# Antibody Fv variants against a Citrus S-protein homolog

The starting design was an antibody Fv modelled against an S-protein homolog from Citrus.

Target: MSSGQEIRYFPGLRTTFDEYIINGINSSDKPLFIHCQSRDDDLGEHYLKAGEDFHWHFWVNFFRTTLFFCHMKWEDKETRFDVFTAGKEGKKCDKTGNVYWLVQESGFYLSDDKSSWSKQYDWP

Starting Fv: VH: QVQLQQPGAELVKPGASVKLSCKASGYTFTDYDIHWVKQRPGHGLEWIGEIFTESGDTNYNEKIQKKATLTADKSSSTAFMQLSSLTSEDSAVYYCARMADLGSLYVWGAGTTVTVSS VL: DILLTQSPAILSVSPGERVSFSCRASQSIDKSLHWYQQRTNGSPRLLIKYANLLESGIPSRFSGSGSGTDFTLSINSVESEDIANYYCQQGYSLRITFGSGTKLEIK

Modelled complex:
């Protein structure tokens, strides 16, 4: 089983992360639409069935905030927000290097280990 | 119009040093790291290392760290690689490249051909 | 270091044929695999990033697939301008590495 070795520039600053957007809306067979991007990379449009995720591996600049944002739609609900910044998700998830977003009908939850979830946003 | 400008050629004597430049334009220099790649004739691409342009910190391939010293000048938006104690094995094309967030090298310089000849 | 094994070393095809280039990683790198074209006397040019994302300005005849350890670059109808060396590169670890390359020749 391969696991990435933790590589750091400073104590408490990882060089890479894995980000996950998880469709946790289990009450419906309607897919979750997501479109995630950074400044230079468009990750494409994806339709996630209940329980599916979309994930990617990326690099974080030493002092430069890497930013990913996603456009999300489910049925008649729609929102956009930042899913990664070094100062928020990078700090919270630094120990594990994993950024998990769980999308539910009730809103958007963040975790670094899929065990402890923190609600960040509601659907507007 | 992101570009990385490199001089085309450098001819140097064995044992000497050379400092290769890589001038960035079309973007904020300190937003992205600069990577350096070596290609000997008839060989593939070999990663030399990277410089984090905002901090000046470096990360080297362990096998070639003794040859290369990477620096950056924020005021001129230029990255540099100094190669020291040159031998014929250092004759190669040296590229600078900018890495994107997904780990691809999406902008490359044209490369500097270094020829080490007595 | 993550070893990238490219095969074959040389592909020789007729114009208009479909070709595929193979890259195999020594450990899982998820989709952090990128493909480059290098024409004679040119610098490398990014074609495909993150296994299957077509870089802006690259012709749609190029495509990529794979995840984990096995990756493929494809050209669905080879043109004479496609004569080049093709390299894969992993961006999974801080110590990035390149494959040895595959040369495409046109009969």
């Amino acid at each position: 089983m391969s696991s990435g070795q933790e590589i750091r520039y400073f104590p408490g600053l990882r060089t890479t992360f894995d980000e996950y957007i998880i469709n946790g809306i289990n009450s419906s067979d309607k897919p979750l639409f997501i479109h995630c991007q950074s400044r230079d990379d468009d990750l494409g449009e994806h339709y996630l069935k209940a329980g599916e995720d979309f994930h990617w591996h990326f690099w974080v600049n030493f002092f430069r905030t890497t930013l990913f944002f996603c456009h999300m739609k489910w049925e008649d609900k729609e929102t956009r927000f930042d899913v990664f910044t070094a100062g928020k998700e990078g700090k919270k998830c630094d120990k594990t290097g994993n950024v998990y977003w769980l999308v539910q009908e009730s809103g958007f939850y963040l975790s670094d280990d899929k065990s402890s979830w923190s609600k960040q946003y509601d659907w507007p | 119009q992101v570009q990385l400008q490199q001089p085309g050629a450098e001819l140097v004597k064995p044992g000497a040093s050379v400092k290769l430049s890589c001038k960035a334009s079309g973007y904020t220099f300190t937003d992205y790291d600069i990577h350096w790649v070596k290609q000997r004739p008839g060989h593939g691409l070999e990663w030399i290392g990277e410089i984090f342009t905002e901090s000046g910190d470096t990360n080297y391939n362990e096998k070639i760290q003794k040859k290369a010293t990477l620096t950056a000048d924020k005021s001129s938006s230029t990255a540099f690689m100094q190669l020291s104690s040159l031998t014929s094995e250092d004759s190669a094309v040296y590229y600078c490249a900018r890495m994107a967030d997904l780990g691809s090298l999406y902008v490359w310089g044209a490369g500097t051909t270094v020829t080490v000849s007595s | 270091d993550i070893l990238l094994t490219q095969s074959p070393a040389i592909l020789s095809v007729s114009p208009g044929e479909r070709v595929s280039f193979s890259c195999r990683a020594s450990q899982s790198i998820d989709k952090s695999l990128h493909w480059y074209q290098q024409r004679t006397n040119g610098s490398p040019r990014l074609l495909i990033k993150y296994a299957n994302l077509l870089e802006s300005g690259i012709p749609s005849r190029f495509s990529g697939s794979g995840s984990g350890t096995d990756f493929t670059l494809s050209i669905n109808s080879v043109e004479s301008e496609d004569i080049a060396n093709y390299y894969c590169q992993q961006g999974y670890s801080l110590r990035i590495t390149f494959g040895s390359g595959t040369k495409l020749e046109i009969k």

Numbering is sequential along each chain, not by an antibody scheme. Binder residues are marked VH or VL, and unmarked residues belong to the target.

The Fv sat across the target strand carrying His57 and Trp59, with CDR-H3 and CDR-L3 converging on Trp59. CDR-H2 lay against Tyr9, Phe62 and Phe63, while CDR-H1, CDR-H3 and VL Lys49 met the charged loop from Arg39 to Asp41. All structures and binding effects here were computed and remain to be tested experimentally.

1. The first variant combined VL Y50K, Y92F and L94Y. Both tyrosines had hydrogen-bonded to the His57 backbone, VL Tyr50 also rested on Trp56, and VL Leu94 lay among Ile7, Tyr9 and Trp59. This binder was expected to bind far less avidly than the starting design. No reliable pose emerged, but losing the ring beside Trp56 or crowding the leucine's site could have contributed.

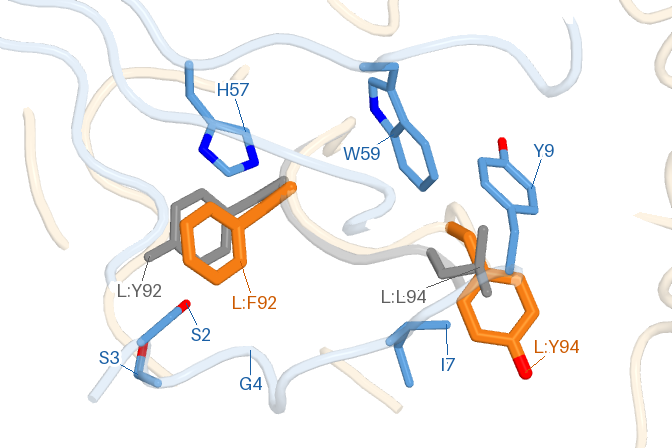
VL Y92F and L94Y near Ile7, Tyr9, His57 and Trp59, with old side chains gray, new ones orange and target residues blue. Throughout, dashed lines are the polar contacts of just the one model drawn; some don't hold up in repeat predictions, and the text doesn't count them.

2. VH L102I and Y106W were paired with VL Y92G and I96T. VH Leu102 had contacted Asp41 and Leu43, VH Tyr106 Asp40, VL Tyr92 His57, and VL Ile96 Trp59. The predicted interaction was severely undermined. Its geometry was uncertain, though glycine and threonine would offer His57 and Trp59 less nonpolar surface.

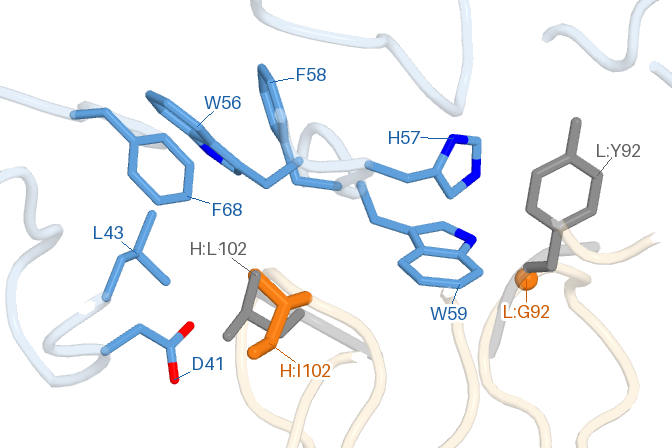
VH L102I and VL Y92G near Asp41, Leu43, His57 and Trp59.

3. VH D33T, VL K49H and VL L94W altered a marginal contact with Asn61, a salt bridge to Asp41 and the packing against Ile7, Tyr9 and Trp59, respectively. The probable result was a large impairment. The complex could not be modelled with confidence. A mostly neutral histidine would pair poorly with Asp41, and tryptophan may have been too bulky.

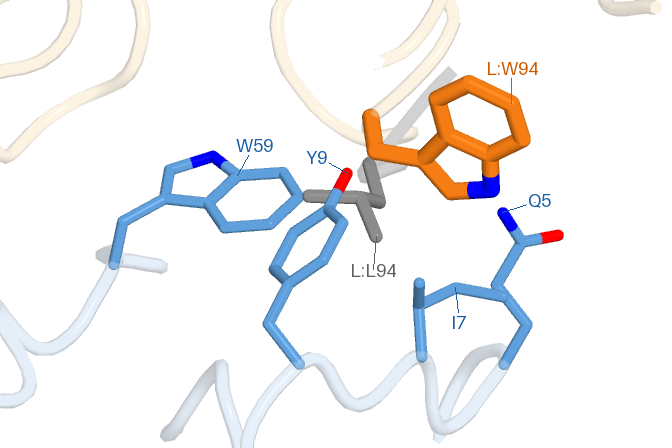
VL L94W near Ile7, Tyr9 and Trp59.

4. This variant carried VH E54K with VL D30Y and Y50F. VH Glu54 had rested against Phe63, VL Asp30 sat near the like-charged Asp18, and VL Tyr50 engaged Trp56 and His57. According to the prediction, it bound far worse than the starting design. Without a dependable pose the cause was unclear, although phenylalanine lacks the hydroxyl that could bond to the His57 backbone.

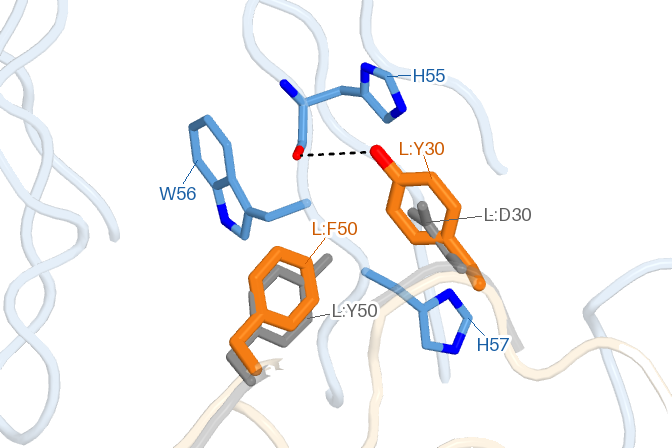
VL Y50F and D30Y near His55, Trp56 and His57.

5. VH R98L and L102Q came with VL Y92V. VH Arg98 had grazed Asp40, VH Leu102 met Asp41 and Leu43, and VL Tyr92 lay against His57. These mutations were predicted to make binding much weaker. The placement was unresolved, but removing positive charge near an acidic loop and putting a polar amide beside Leu43 were plausible costs.

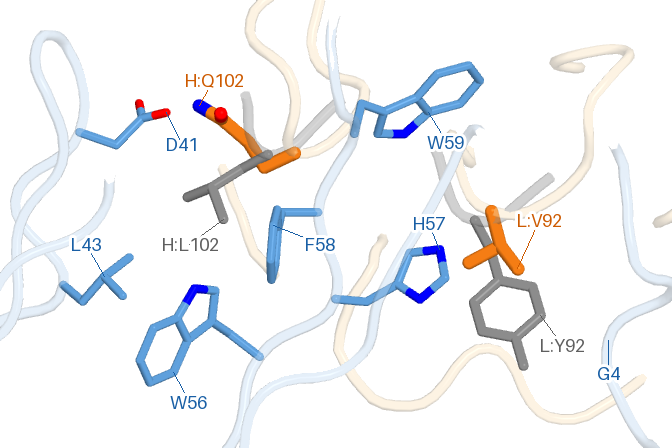
VL Y92V and VH L102Q, overlaid on the earlier design's pose, near Asp41, Leu43 and His57.

6. VH E54W and L102R, with VL Y50H and L94V, replaced residues touching Phe63, Leu43, Trp56 and Tyr9, respectively. Computationally, the variant bound very unfavorably compared with the starting design. It found no trustworthy pose. Any attraction between arginine and Asp41 was apparently too little to offset the disturbed hydrophobic contacts.

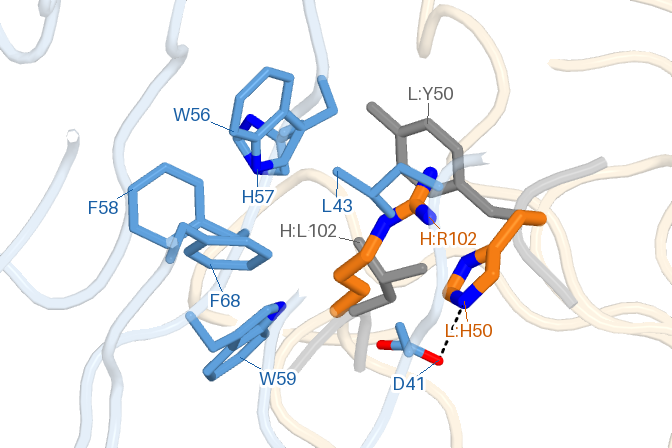
VH L102R and VL Y50H near Asp41, Leu43, Trp56 and His57.

7. VH E54D shortened the residue against Phe63. VH D101N neutralized one that had hydrogen-bonded to Ser38 and the Trp59 backbone and touched Phe68, close to the like-charged Asp41. The variant was expected to bind more avidly than the starting design and became the current lead. VH Asp54 contacted Phe62, while VH Asn101 traded the Ser38 bond for further bonding to the Trp59 backbone. The amide probably helped by donating a hydrogen bond and ending the repulsion, though neither mutation was tried alone.

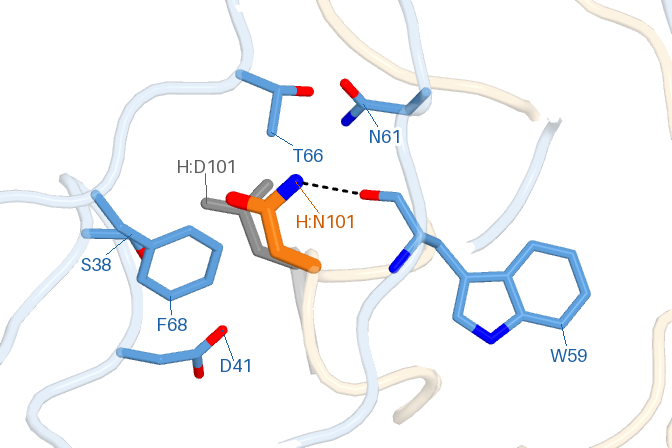
VH D101N near Ser38, Asp41, Trp59 and Phe68.

8. The current lead received VH Y32H, D57I and A100H, plus VL Y50L. VH Tyr32 had hydrogen-bonded to Asp40, and VL Tyr50 held Trp56 and His57. VH Asp57 only skimmed Tyr9 and Phe10, and VH Ala100 skimmed Asp41. The modelled interaction was badly undermined. VH Ile57 gained packing against Phe10, but both histidines and VL Leu50 made only faint contact. Losing the tyrosines' hydrogen bonds probably outweighed that gain.

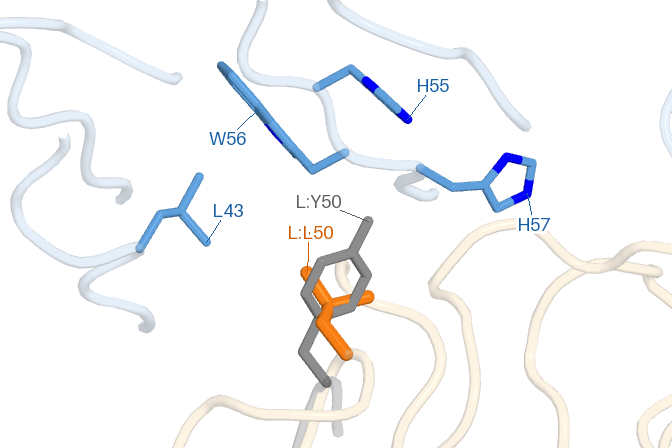
VL Y50L near Leu43, Trp56 and His57.

9. VH D31H, M99F and Y106N were combined with VL S93K. VH Asp31 had contacted Asn61 and Thr65, VH Met99 lay on Trp59, VH Tyr106 hydrogen-bonded to Asp40, and VL Ser93 brushed Trp59. This was a probable improvement, and all the mutations entered the current lead. VH Asn106 lost steady contact, the other new residues kept their predecessors' partners, and VH Glu50 gained a hydrogen bond to Tyr9. Aromatic packing of VH Phe99 on Trp59 may have helped, but the contacts did not single out a cause.

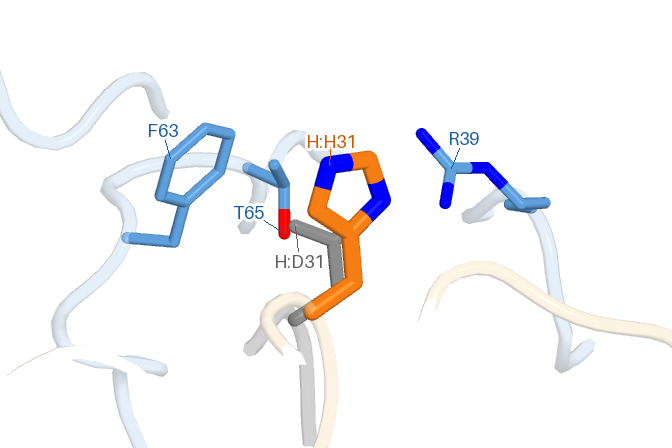
VH D31H near Arg39, Phe63 and Thr65.

10. VH F52V and F99I removed rings lying against Tyr9 and Trp59. Alongside them, VL D30Y replaced the acid near Asp18, and VL Y92S the ring against His57. According to the prediction, this variant bound worse than the current lead. The pose shifted, VL Tyr30 reached His55 and VL Ser92 kept only the backbone bond to His57. VH Val52 and Ile99 lost their aromatic partners, suggesting that the reduced packing was costly.

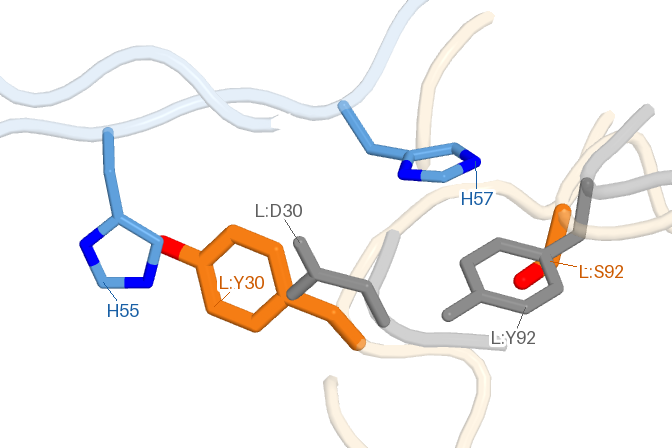
VL Y92S and D30Y near His55 and His57.

11. VH D33W, F52A and A100T changed a residue at the edge of Asn61, one against Tyr9 and one with no steady contact. Together they were predicted to make binding tighter, and the variant became the current lead. VH Trp33 nestled among Tyr9, Thr15, Trp59 and Asn61 and hydrogen-bonded to the Asn61 backbone. VH Ala52 still touched Tyr9, and VH Thr100 lightly met Trp59 and Asn61. The indole likely filled an underused hollow, perhaps with room provided by the alanine.

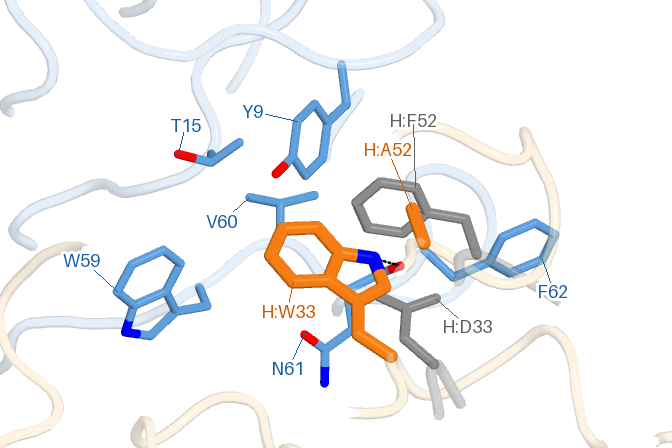
VH D33W and F52A near Tyr9, Thr15, Trp59 and Asn61.

12. VH H31V replaced the residue against Phe62 and Thr65, while VH G103V and VL K93M changed residues at the fringe of Trp59. Computationally, this binder compared very unfavorably with the current lead. The Fv moved, VH Val31 met Asn61 and Phe63, and the other new residues made little contact. VH Trp33 lost its hold on Asn61, and VH Glu50 its bond to Tyr9. Replacing the flexible glycine may have distorted CDR-H3.

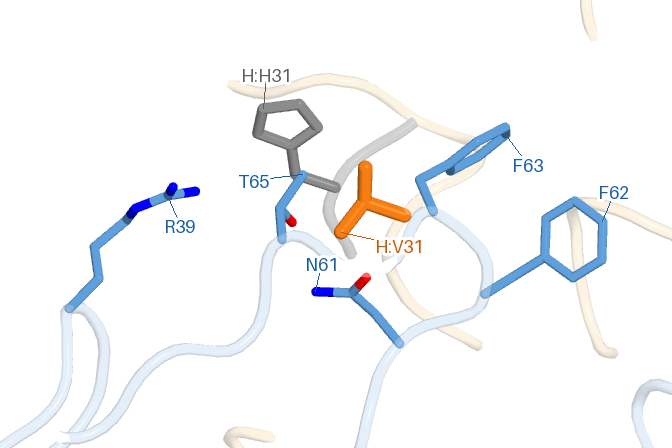
VH H31V near Asn61, Phe62, Phe63 and Thr65.

13. VH W33D and N101D restored the original aspartates, replacing the indole between Tyr9 and Trp59 and the amide bonded to the Trp59 backbone. The variant was expected to bind less avidly than the current lead. VH Asp33 hydrogen-bonded to Tyr9 but lacked the broad packing. VH Asp101 regained Ser38 and Phe68, along with the repulsion from Asp41. This supported the value of the tryptophan and asparagine without separating their effects.

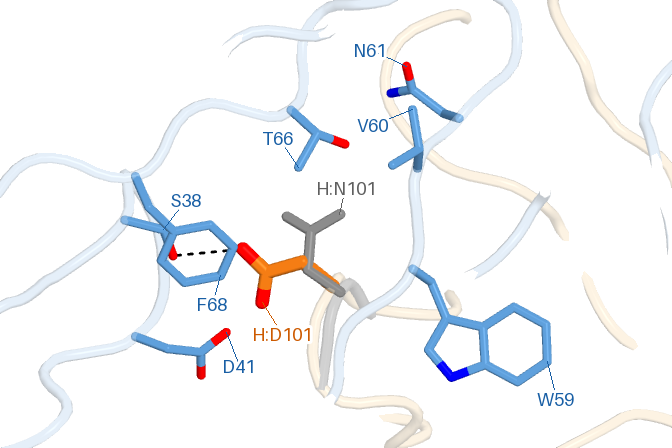
VH N101D near Ser38, Asp41, Trp59 and Phe68.

14. VH F99Y came with VL D30E, G91A and L94I. VH Phe99, VL Gly91 and VL Leu94 had all contacted Trp59, the leucine also touched Ile7, and VL Asp30 lay near Asp18. The computed interaction was greatly weakened. VH Tyr99 hydrogen-bonded to Trp59 but lost a backbone bond to Asn61, as did VH Trp33. VL Ile94 moved to Tyr9, VL Ala91 kept its backbone bond and VL Glu30 still faced Asp18. The close fit around Trp59 apparently tolerated these small changes poorly.

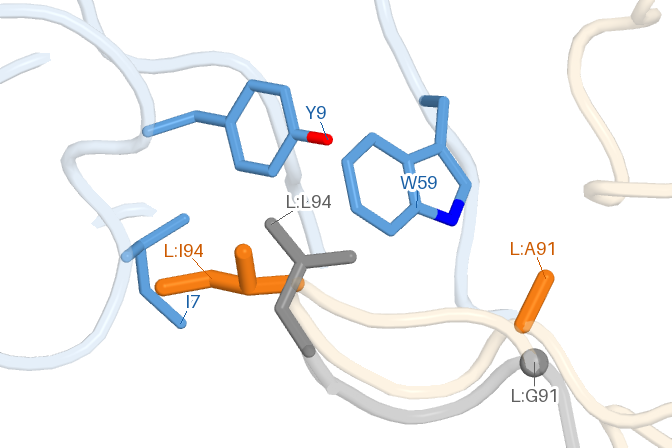
VL L94I and G91A near Ile7, Tyr9 and Trp59.

15. VH A52L, N59R and L102M were joined by VL Y50D. VH Ala52 had touched Tyr9, VH Asn59 grazed Ile7 and Tyr9, VH Leu102 met Asp41 and Leu43, and VL Tyr50 held Trp56 and His57. The likely result was a large impairment. In a shifted pose, VH Met102 added Phe68, but VH Leu52 and Arg59 had no steady partners and VL Asp50 scarcely reached Trp56. VH Trp33 left Tyr9 and Thr15, possibly displaced by the larger leucine.

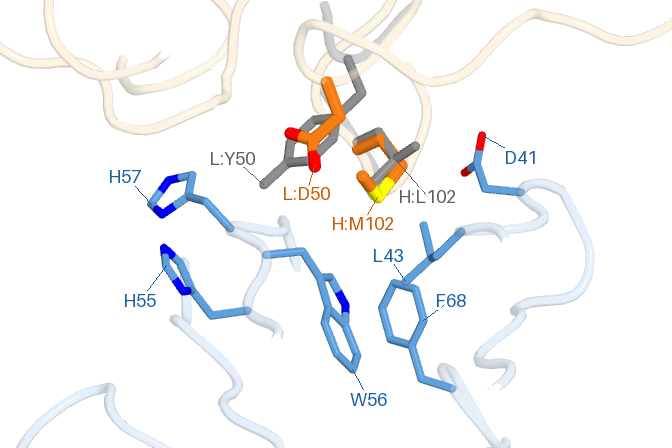
VH L102M and VL Y50D near Asp41, Leu43, Trp56 and Phe68.

Variant 11 was the best overall, with a confidently modelled interface and far better predicted binding than the starting design. It carried VH D31H, D33W, F52A, E54D, M99F, A100T, D101N and Y106N, and VL S93K.

Final Fv: VH: QVQLQQPGAELVKPGASVKLSCKASGYTFTHYWIHWVKQRPGHGLEWIGEIATDSGDTNYNEKIQKKATLTADKSSSTAFMQLSSLTSEDSAVYYCARFTNLGSLNVWGAGTTVTVSS VL: DILLTQSPAILSVSPGERVSFSCRASQSIDKSLHWYQQRTNGSPRLLIKYANLLESGIPSRFSGSGSGTDFTLSINSVESEDIANYYCQQGYKLRITFGSGTKLEIK

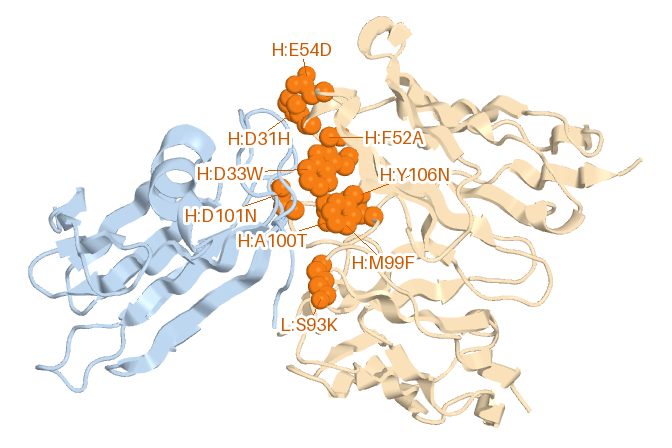
The final complex, with the target pale blue, the binder pale orange and side chains that differ from the start as orange spheres.

The predictions favored aromatic and hydrophobic packing around Trp59 and Tyr9, supplied by VH Trp33, VH Phe99 and VL Leu94, with a small residue at VH 52 beside the tryptophan. They also favored hydrogen bonds to the target backbone from His57 to Asn61, made by VL Tyr50, Gly91 and Tyr92 and by VH Trp33, Phe99 and Asn101. The acidic loop was best served by a neutral amide at VH 101, VH Tyr32 bonding to Asp40 and VL Lys49 pairing with Asp41, while VH Leu102 covered Leu43.

The predictions argued against an acid beside Asp41 and against replacing VL Tyr50, Tyr92 or Leu94, or VH Leu102. Every variant that altered one of those residues fared worse, even with conservative substitutions. Because mutations always came in groups, these preferences were inferred rather than established position by position.